The starting design is a 126-residue nanobody directed at a Gcp-like domain-containing protein from Oenococcus, and it does not yet sit on the target in any convincing way. All structures here come from models, and all effects on binding are predictions from scoring those interfaces, not measurements.

Target: MKILSIDTSGSSLNVGLLDSSTGLFFAHEHTKDEARTHSMKILPAIQALMTKAGWSFDQLDRIALTAGPGSFTGLRIGAAVAKMIAGQTFAELVPVSTLEMIALSARLSAADPNTTSYLPMINARNHNVFAAICRPGKPLDDEGHWPFADFLSKAPKNSIFVFEQGTGDDFKAEIQTAGLKFIEQPSEKLIDAKLLAQQGLSAARADADSFAPRYLRKTAAEMAWLKKHPDAGDGDYAKYVSEV

Starting nanobody: QVQLQESGGGLVQAGGSLRLSCAASGNTSSILFEGWYRQAPGKERELVASILSGVYTLYADSVKGRFTISRDNAKNTVYLQMNSLKPEDTAVYYCAAIVDDGGEEPVDFDDLFDYWGQGTQVTVSS

Folding the sequences together gives this model.
Amino acid sequence: MKILSIDTSGSSLNVGLLDSSTGLFFAHEHTKDEARTHSMKILPAIQALMTKAGWSFDQLDRIALTAGPGSFTGLRIGAAVAKMIAGQTFAELVPVSTLEMIALSARLSAADPNTTSYLPMINARNHNVFAAICRPGKPLDDEGHWPFADFLSKAPKNSIFVFEQGTGDDFKAEIQTAGLKFIEQPSEKLIDAKLLAQQGLSAARADADSFAPRYLRKTAAEMAWLKKHPDAGDGDYAKYVSEV
Amino acid sequence: QVQLQESGGGLVQAGGSLRLSCAASGNTSSILFEGWYRQAPGKERELVASILSGVYTLYADSVKGRFTISRDNAKNTVYLQMNSLKPEDTAVYYCAAIVDDGGEEPVDFDDLFDYWGQGTQVTVSS
């Protein structure tokens, strides 16, 4: 199976090609040209990898991409490119949670993968985070948009926060006071492009029209609505807004 | 906000040519991605051509070699040059744009494009 992986969720562009039948993998090499945006880099990077692999777009079986949370502009560029390639080929689109990829990428480089819970985290401003709990051998739990103190209160003992280098400074003292640890990853290591392609092998196929992380962010309007509807469950606000 | 205005549709004989224009107004410096979609009667809307950052182009296989997308940055206008037109190209053609608005909302693949034009009819007679 030939898979293109795309991550535009953070500061670095992570792109790879995997042939799962041979184990052959090509990755976009990060350069010192840090001023370029994802929109200027993504298509040249894909084309260079396709040329290096000797592949045409018609040979792609799947496109695995991070679908959020993360950089809103970057995610939309990555999603637009992925949808166009998938719409013009037989390639299947496989969206993957950004938080899942942060946790799996951290676990890949860890010394104790069998007992440690990872807490992938993205700074969401106003002392809020996008975060989840990744227990060993379990799918993500409690994935959402949280006030940091509320998420921290749910953290398992001996768990490790994971976030992009330079983005979590406002949270470090609270993590340490709670007796927990953290890992900072440079943006090019935060999401492993080979591991993202491998997730595309085992991830459930999603129709691009039906896939969305619908409630990762609770707005001030949503929070006010929830206070007035105490019996409402997750997703009820999104349903209310879409029907109006 | 961005407003998109399409023009250039009409009736043409098979083998003929048309040039569609999509003029953008408002906060046009925020536009990252522009595309042309079409919808034939009783069919789903499909991507025809797209341009990223005013430079990188992609085409549907059904139009590759016949259609050309381009951008005039001075006029904030995207063009679709349609040559060797076929009856199968008969549709309403829409332009669409993605903007950088600094939002932090999760990506919704159903609502990827922020702005759409009103549509322009292209009819290709046999």

Numbering runs sequentially along each chain, not by an antibody scheme. Every swap is in the binder.

## Round 1: position 33

F33->V, in CDR1, ranks higher than the start and becomes the running best. The nanobody now finds a defined pose, with its V33 just grazing the target's S39 and I77. Since valine contributes so little contact, the benefit probably comes from removing a ring that was in the way.

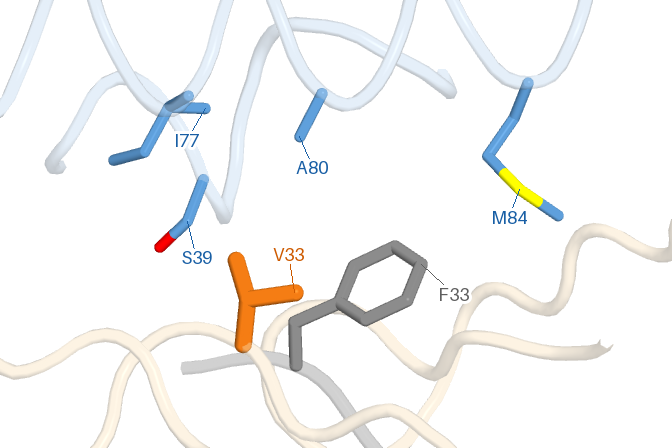
F33->V near target S39, I77, A80 and M84, with the old side chain gray, the new one orange and target residues blue. The close-ups each come from a single predicted structure, whose polar contacts are dashed; the text goes by what most predictions agree on, which may be fewer bonds.

## Round 2: position 32

L32->F, next door in CDR1, ranks lower and is dropped. The leucine rests against the target's I77, whereas with phenylalanine the model no longer places the binder reliably. The ring may be too bulky for this spot.

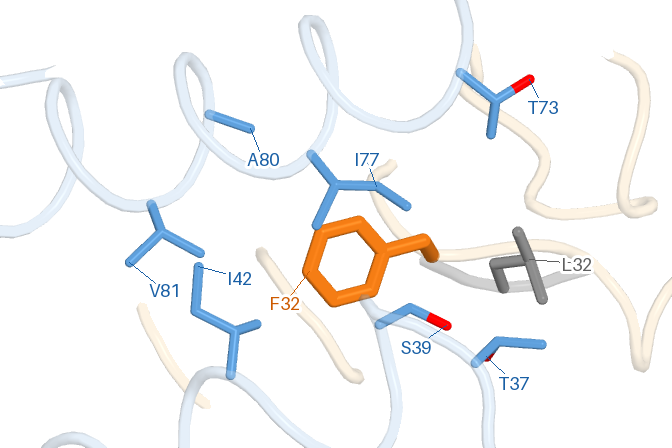
L32->F among target S39, I42, T73 and I77.

## Round 3: position 50

S50->F, in CDR2, ranks level with the running best, so serine stays. Serine only brushes the target's M84, while phenylalanine covers A80, V81 and M84. However, the binder's L58 loses target V81 and its F109 loses target P213, which may cancel the gain.

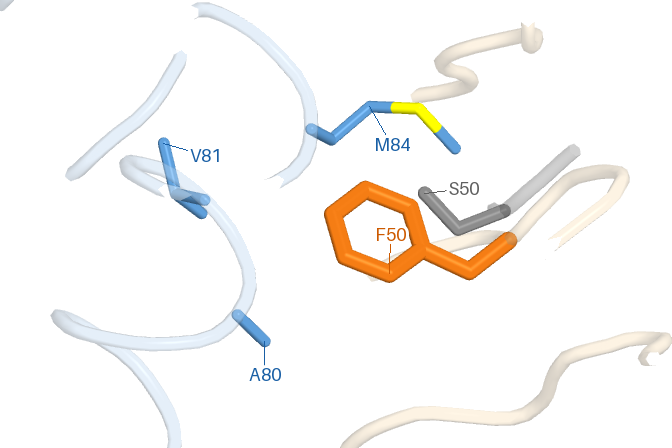
S50->F beside target A80, V81 and M84.

## Round 4: position 107

V107->L, in CDR3, leaves the ranking about where it is and is not kept. Valine makes only glancing contact with the target's T219, and leucine finds no lasting partner. In this pose there seems little to gain or lose here.

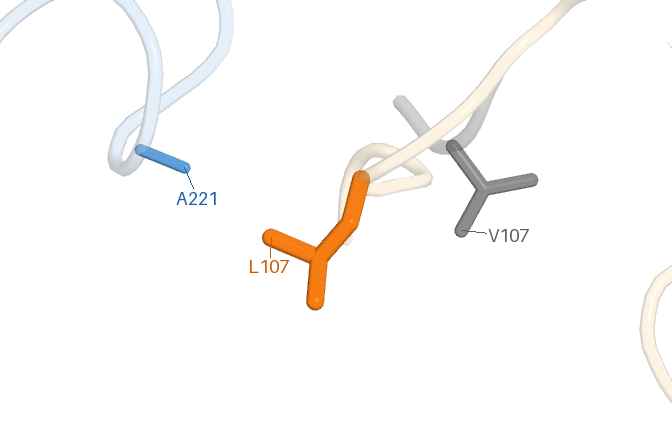
V107->L near target A221, with the old binder overlaid on the new pose.

## Round 5: position 58

L58->F, in CDR2, underperforms in silico, and leucine stays. It nestles among the target's L43, V81 and M84, and with phenylalanine the pose becomes uncertain. Both side chains are hydrophobic, so the likely problem is fitting a flat, rigid ring into this patch.

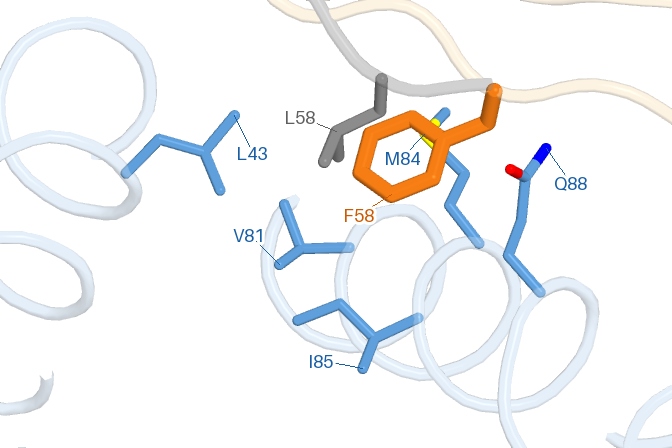
L58->F against target L43, V81 and M84.

## Round 6: position 105

E105->G, in CDR3, outperforms the running best in silico and replaces it. The glutamate hardly reaches the target's A220, but glycine makes a backbone-to-backbone hydrogen bond with target G70, and the pose shifts. The binder's G103 now pairs with the backbone of target F72, and its D101 gains a hydrogen bond to target T73 and a salt bridge to R76.

In exchange, binder P106 leaves target F72, and binder F109 leaves target P213 and Y215. Glycine's small size and flexibility probably let the two backbones meet.

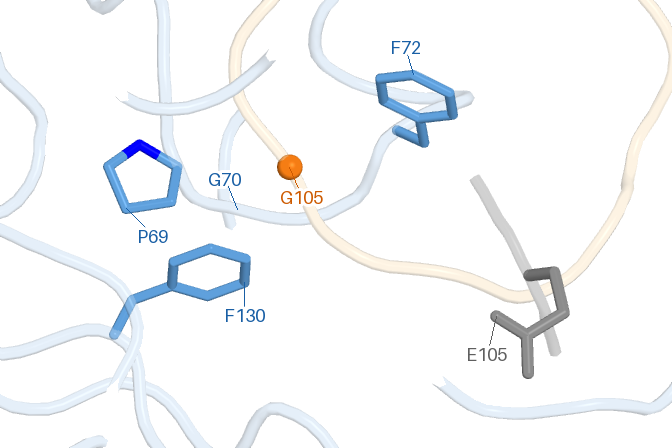
E105->G near target P69, G70 and F72, with the old binder overlaid on the new pose.

## Round 7: position 104

E104->Y, in CDR3, ranks about the same and is set aside. Glutamate lies against the target's G70 and F130 and forms a salt bridge with R125. Tyrosine gives up that charge pair but leans on target A124, R125 and F130, apparently an even trade.

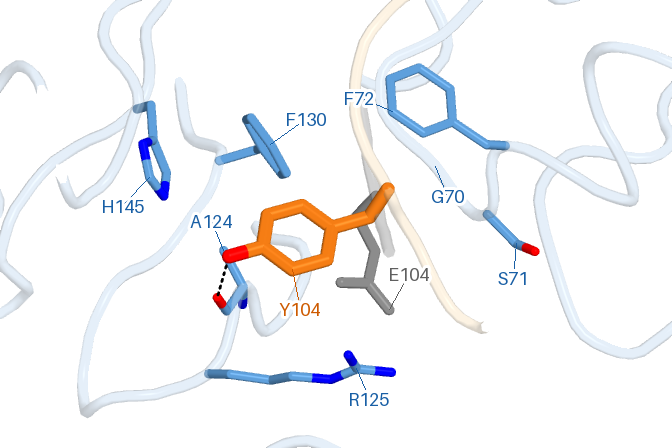
E104->Y beside target G70, A124, R125 and F130.

## Round 8: position 98

With I98->F in CDR3, the design ranks lower, so isoleucine stays. The ring keeps the contact with target R76 and adds I77, and new contacts appear elsewhere. Yet the binder's L32, S53 and E104 lose target I77, M40 and F130, respectively. The extra bulk seems to displace useful neighbors.

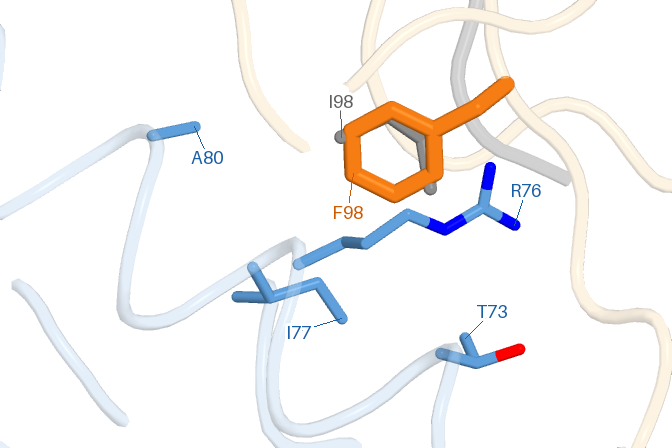
I98->F near target T73, R76 and I77.

## Round 9: position 52

L52->I, in CDR2, underperforms in silico and is discarded. Both isomers touch the target's S39 and L43, and the binder's D100 even picks up target T73. The contacts do not explain this loss.

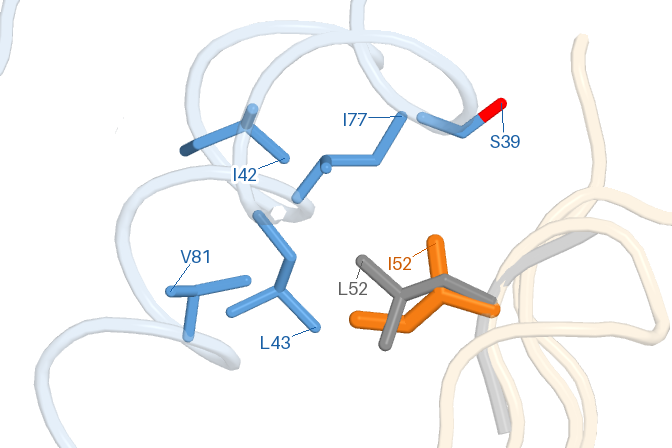
L52->I beside target S39, I42 and L43.

## Round 10: position 32

L32->V ranks higher and is carried forward. The shorter side chain still reaches the target's I77. Binder D100 gains target T73, while binder E104 and F109 lose target F130 and P95. That mixed exchange offers no clear explanation, though a compact residue may let CDR1 settle more comfortably.

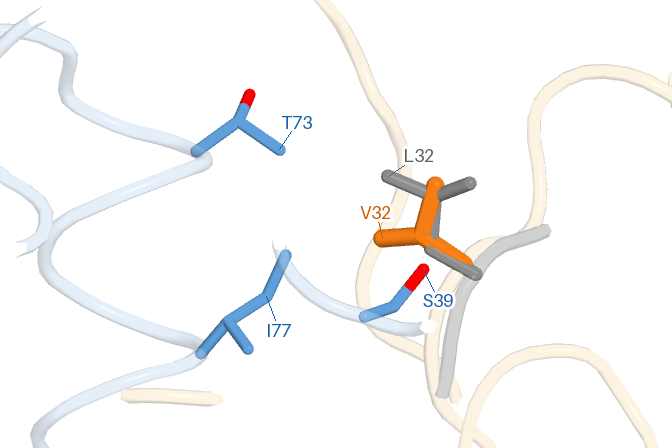
L32->V near target S39, T73 and I77.

## Round 11: position 32

V32->I ranks below the running best, and valine remains. Isoleucine touches target T73 as well as I77, but the binder's P106 loses target Y215 and its F109 loses target L93. Together with the leucine and phenylalanine results, this suggests that room is limited even for one more carbon.

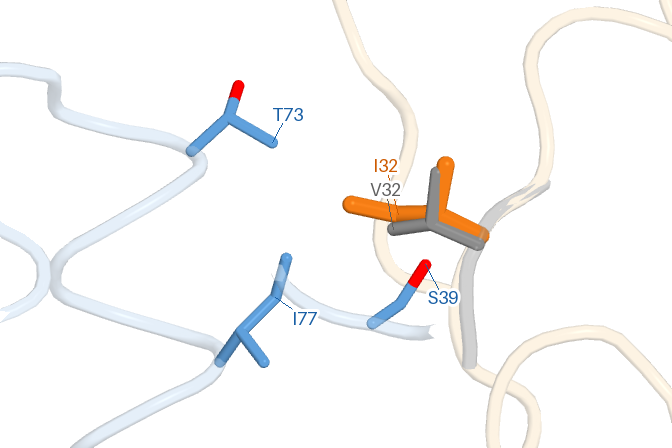
V32->I near target S39, T73 and I77.

## Round 12: position 107

V107->T underperforms by a wide margin in silico and is dropped. In the current pose, valine sits against the target's L75 and R76, and its backbone hydrogen-bonds to that of A67. Threonine holds no stable contact, and the salt bridge from binder E104 to target R125 goes too. The two residues are nearly the same shape, so the likely cost is putting a hydroxyl where a methyl was sheltered.

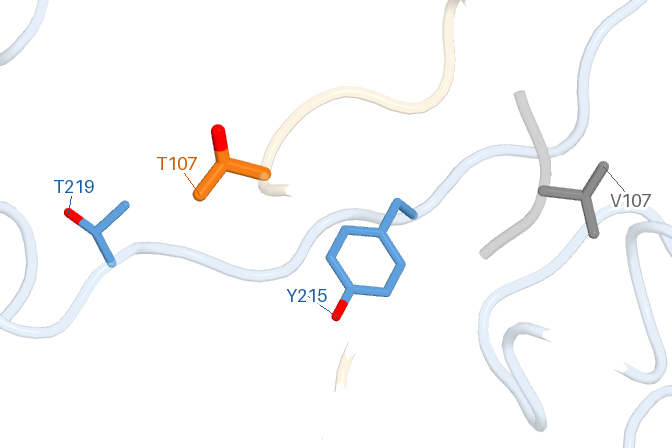
V107->T near target Y215 and T219, with the old binder overlaid on the new pose.

## Round 13: position 58

L58->W ranks far lower, so leucine stays again. Tryptophan keeps the target's M84 but exchanges L43 and V81 for Q88. Binder L112 gains target K83, while binder S53, E104 and F109 lose target M40, R125 and L93. As with phenylalanine, an aromatic ring appears to fit badly here, and the disturbance spreads across the interface.

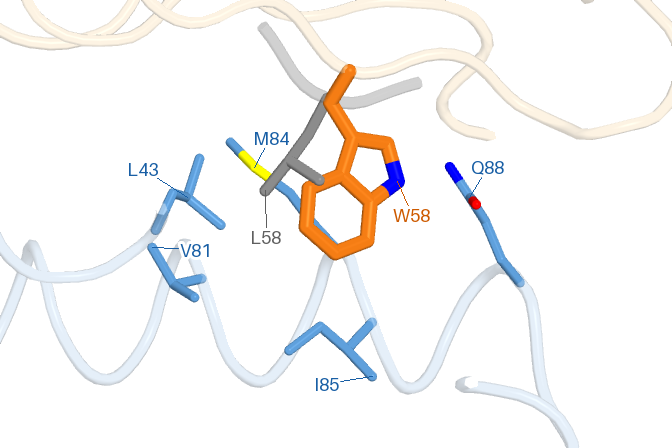
L58->W among target L43, V81, M84 and Q88.

## Round 14: position 106

P106->V, in CDR3, outperforms in silico and joins the running best. Proline touches the target's Y215, and valine keeps that contact while adding G68 and P69. Freed from the proline ring, the loop can probably lie closer to this stretch of the target.

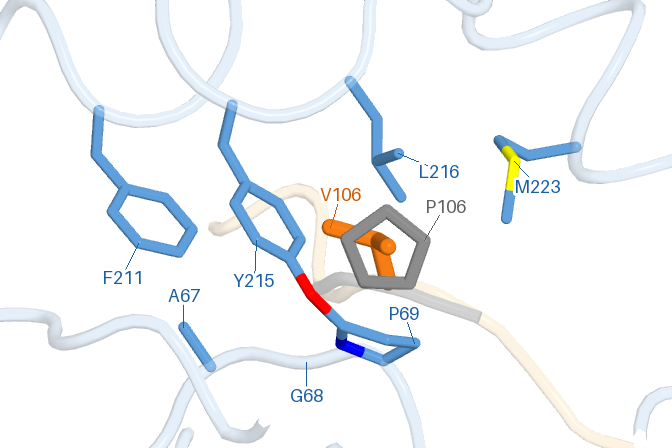
P106->V beside target G68, P69 and Y215.

## Round 15: position 50

With S50->M the design ranks higher, and the swap is kept. Methionine turns serine's faint touch on target M84 into real packing with A80 and M84. Unlike phenylalanine in the earlier pose, it costs no contacts elsewhere, perhaps because a flexible chain can fill the space without pushing on its neighbors.

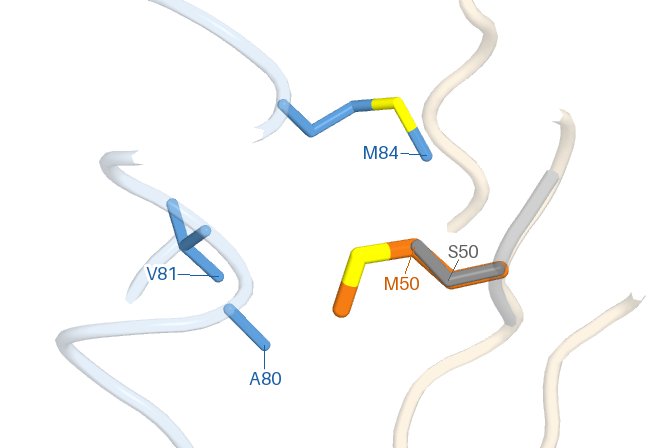
S50->M beside target A80, V81 and M84.

## Round 16: position 112

L112->W, in CDR3, ranks far below the running best and is discarded. Tryptophan retains leucine's backbone hydrogen bond to target R76 and its contacts with R76, A79 and A80, and adds K83. But the binder's V107, while gaining target F72, loses A79 and both its packing and its backbone bond with A67. The large ring probably levers that valine out of place.

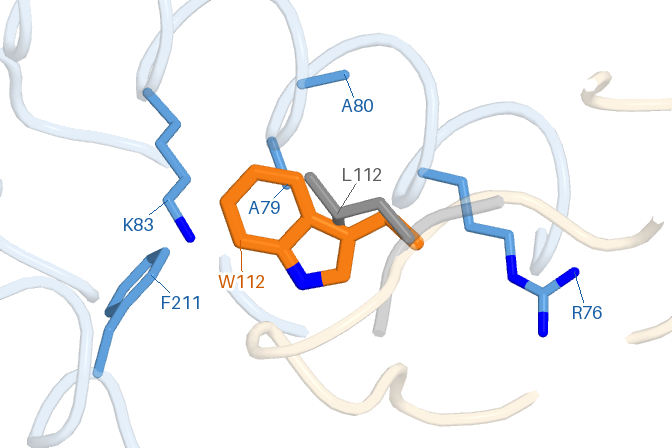
L112->W against target R76, A79, A80 and K83.

## Round 17: position 100

D100->S, in CDR3, makes no real difference to the ranking, so aspartate stays. It rests on the target's T73, which serine only skims. Neither that packing nor the charge appears to matter much.

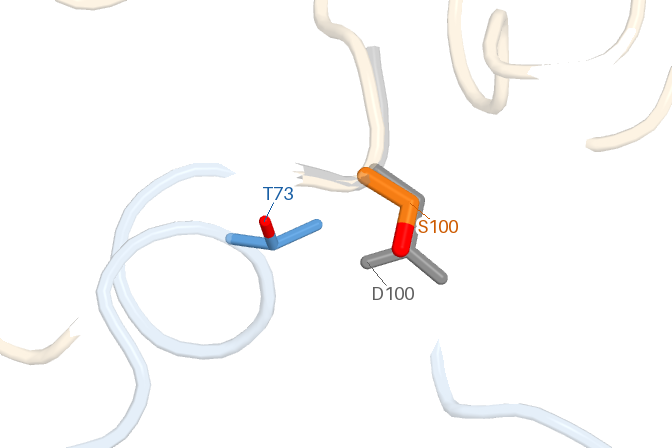
D100->S beside target T73.

## The final design

The best design overall carries L32->V + F33->V + S50->M + E105->G + P106->V. It ranks far higher than the start, and its modelled interface is well defined.

Final nanobody: QVQLQESGGGLVQAGGSLRLSCAASGNTSSIVVEGWYRQAPGKERELVAMILSGVYTLYADSVKGRFTISRDNAKNTVYLQMNSLKPEDTAVYYCAAIVDDGGEGVVDFDDLFDYWGQGTQVTVSS

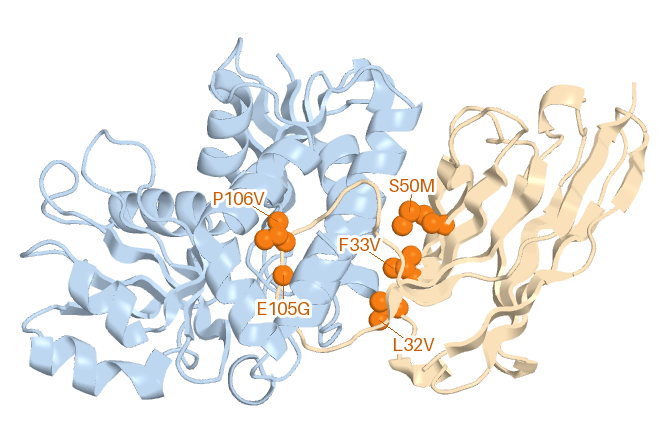
The final complex, with the target pale blue, the binder pale orange and side chains that differ from the start as orange spheres.

The predictions favor aliphatic side chains of moderate size against the target's helices. The binder's M50, L52, Y56 and L58, helped by framework L47, cover the patch formed by target M40, L43, A80, V81 and M84. Leucine is preferred at 52 and 58, and flexible methionine at 50. In CDR1, small valines do best among the residues tried at 32 and 33, with V32 meeting target I77.

CDR3 carries much of the rest. Binder G103, G105 and V107 pair with the target backbone at F72, G70 and A67, an arrangement that arrives with glycine at 105 or depends on nonpolar valine at 107. Binder V106, F109 and L112 add hydrophobic contact around target Y215, L93 and A79. Salt bridges join binder D101 and D114 to target R76, D110 to K83, and E104 to R125, although tyrosine at 104 and serine at 100 are tolerated.

The models argue against aromatic rings at binder positions 32, 33, 58, 98 and 112, isoleucine at 32 and 52, and polar threonine at 107. A bigger side chain often adds a local contact, but on this target it tends to rank higher only when the rest of the interface stays in place.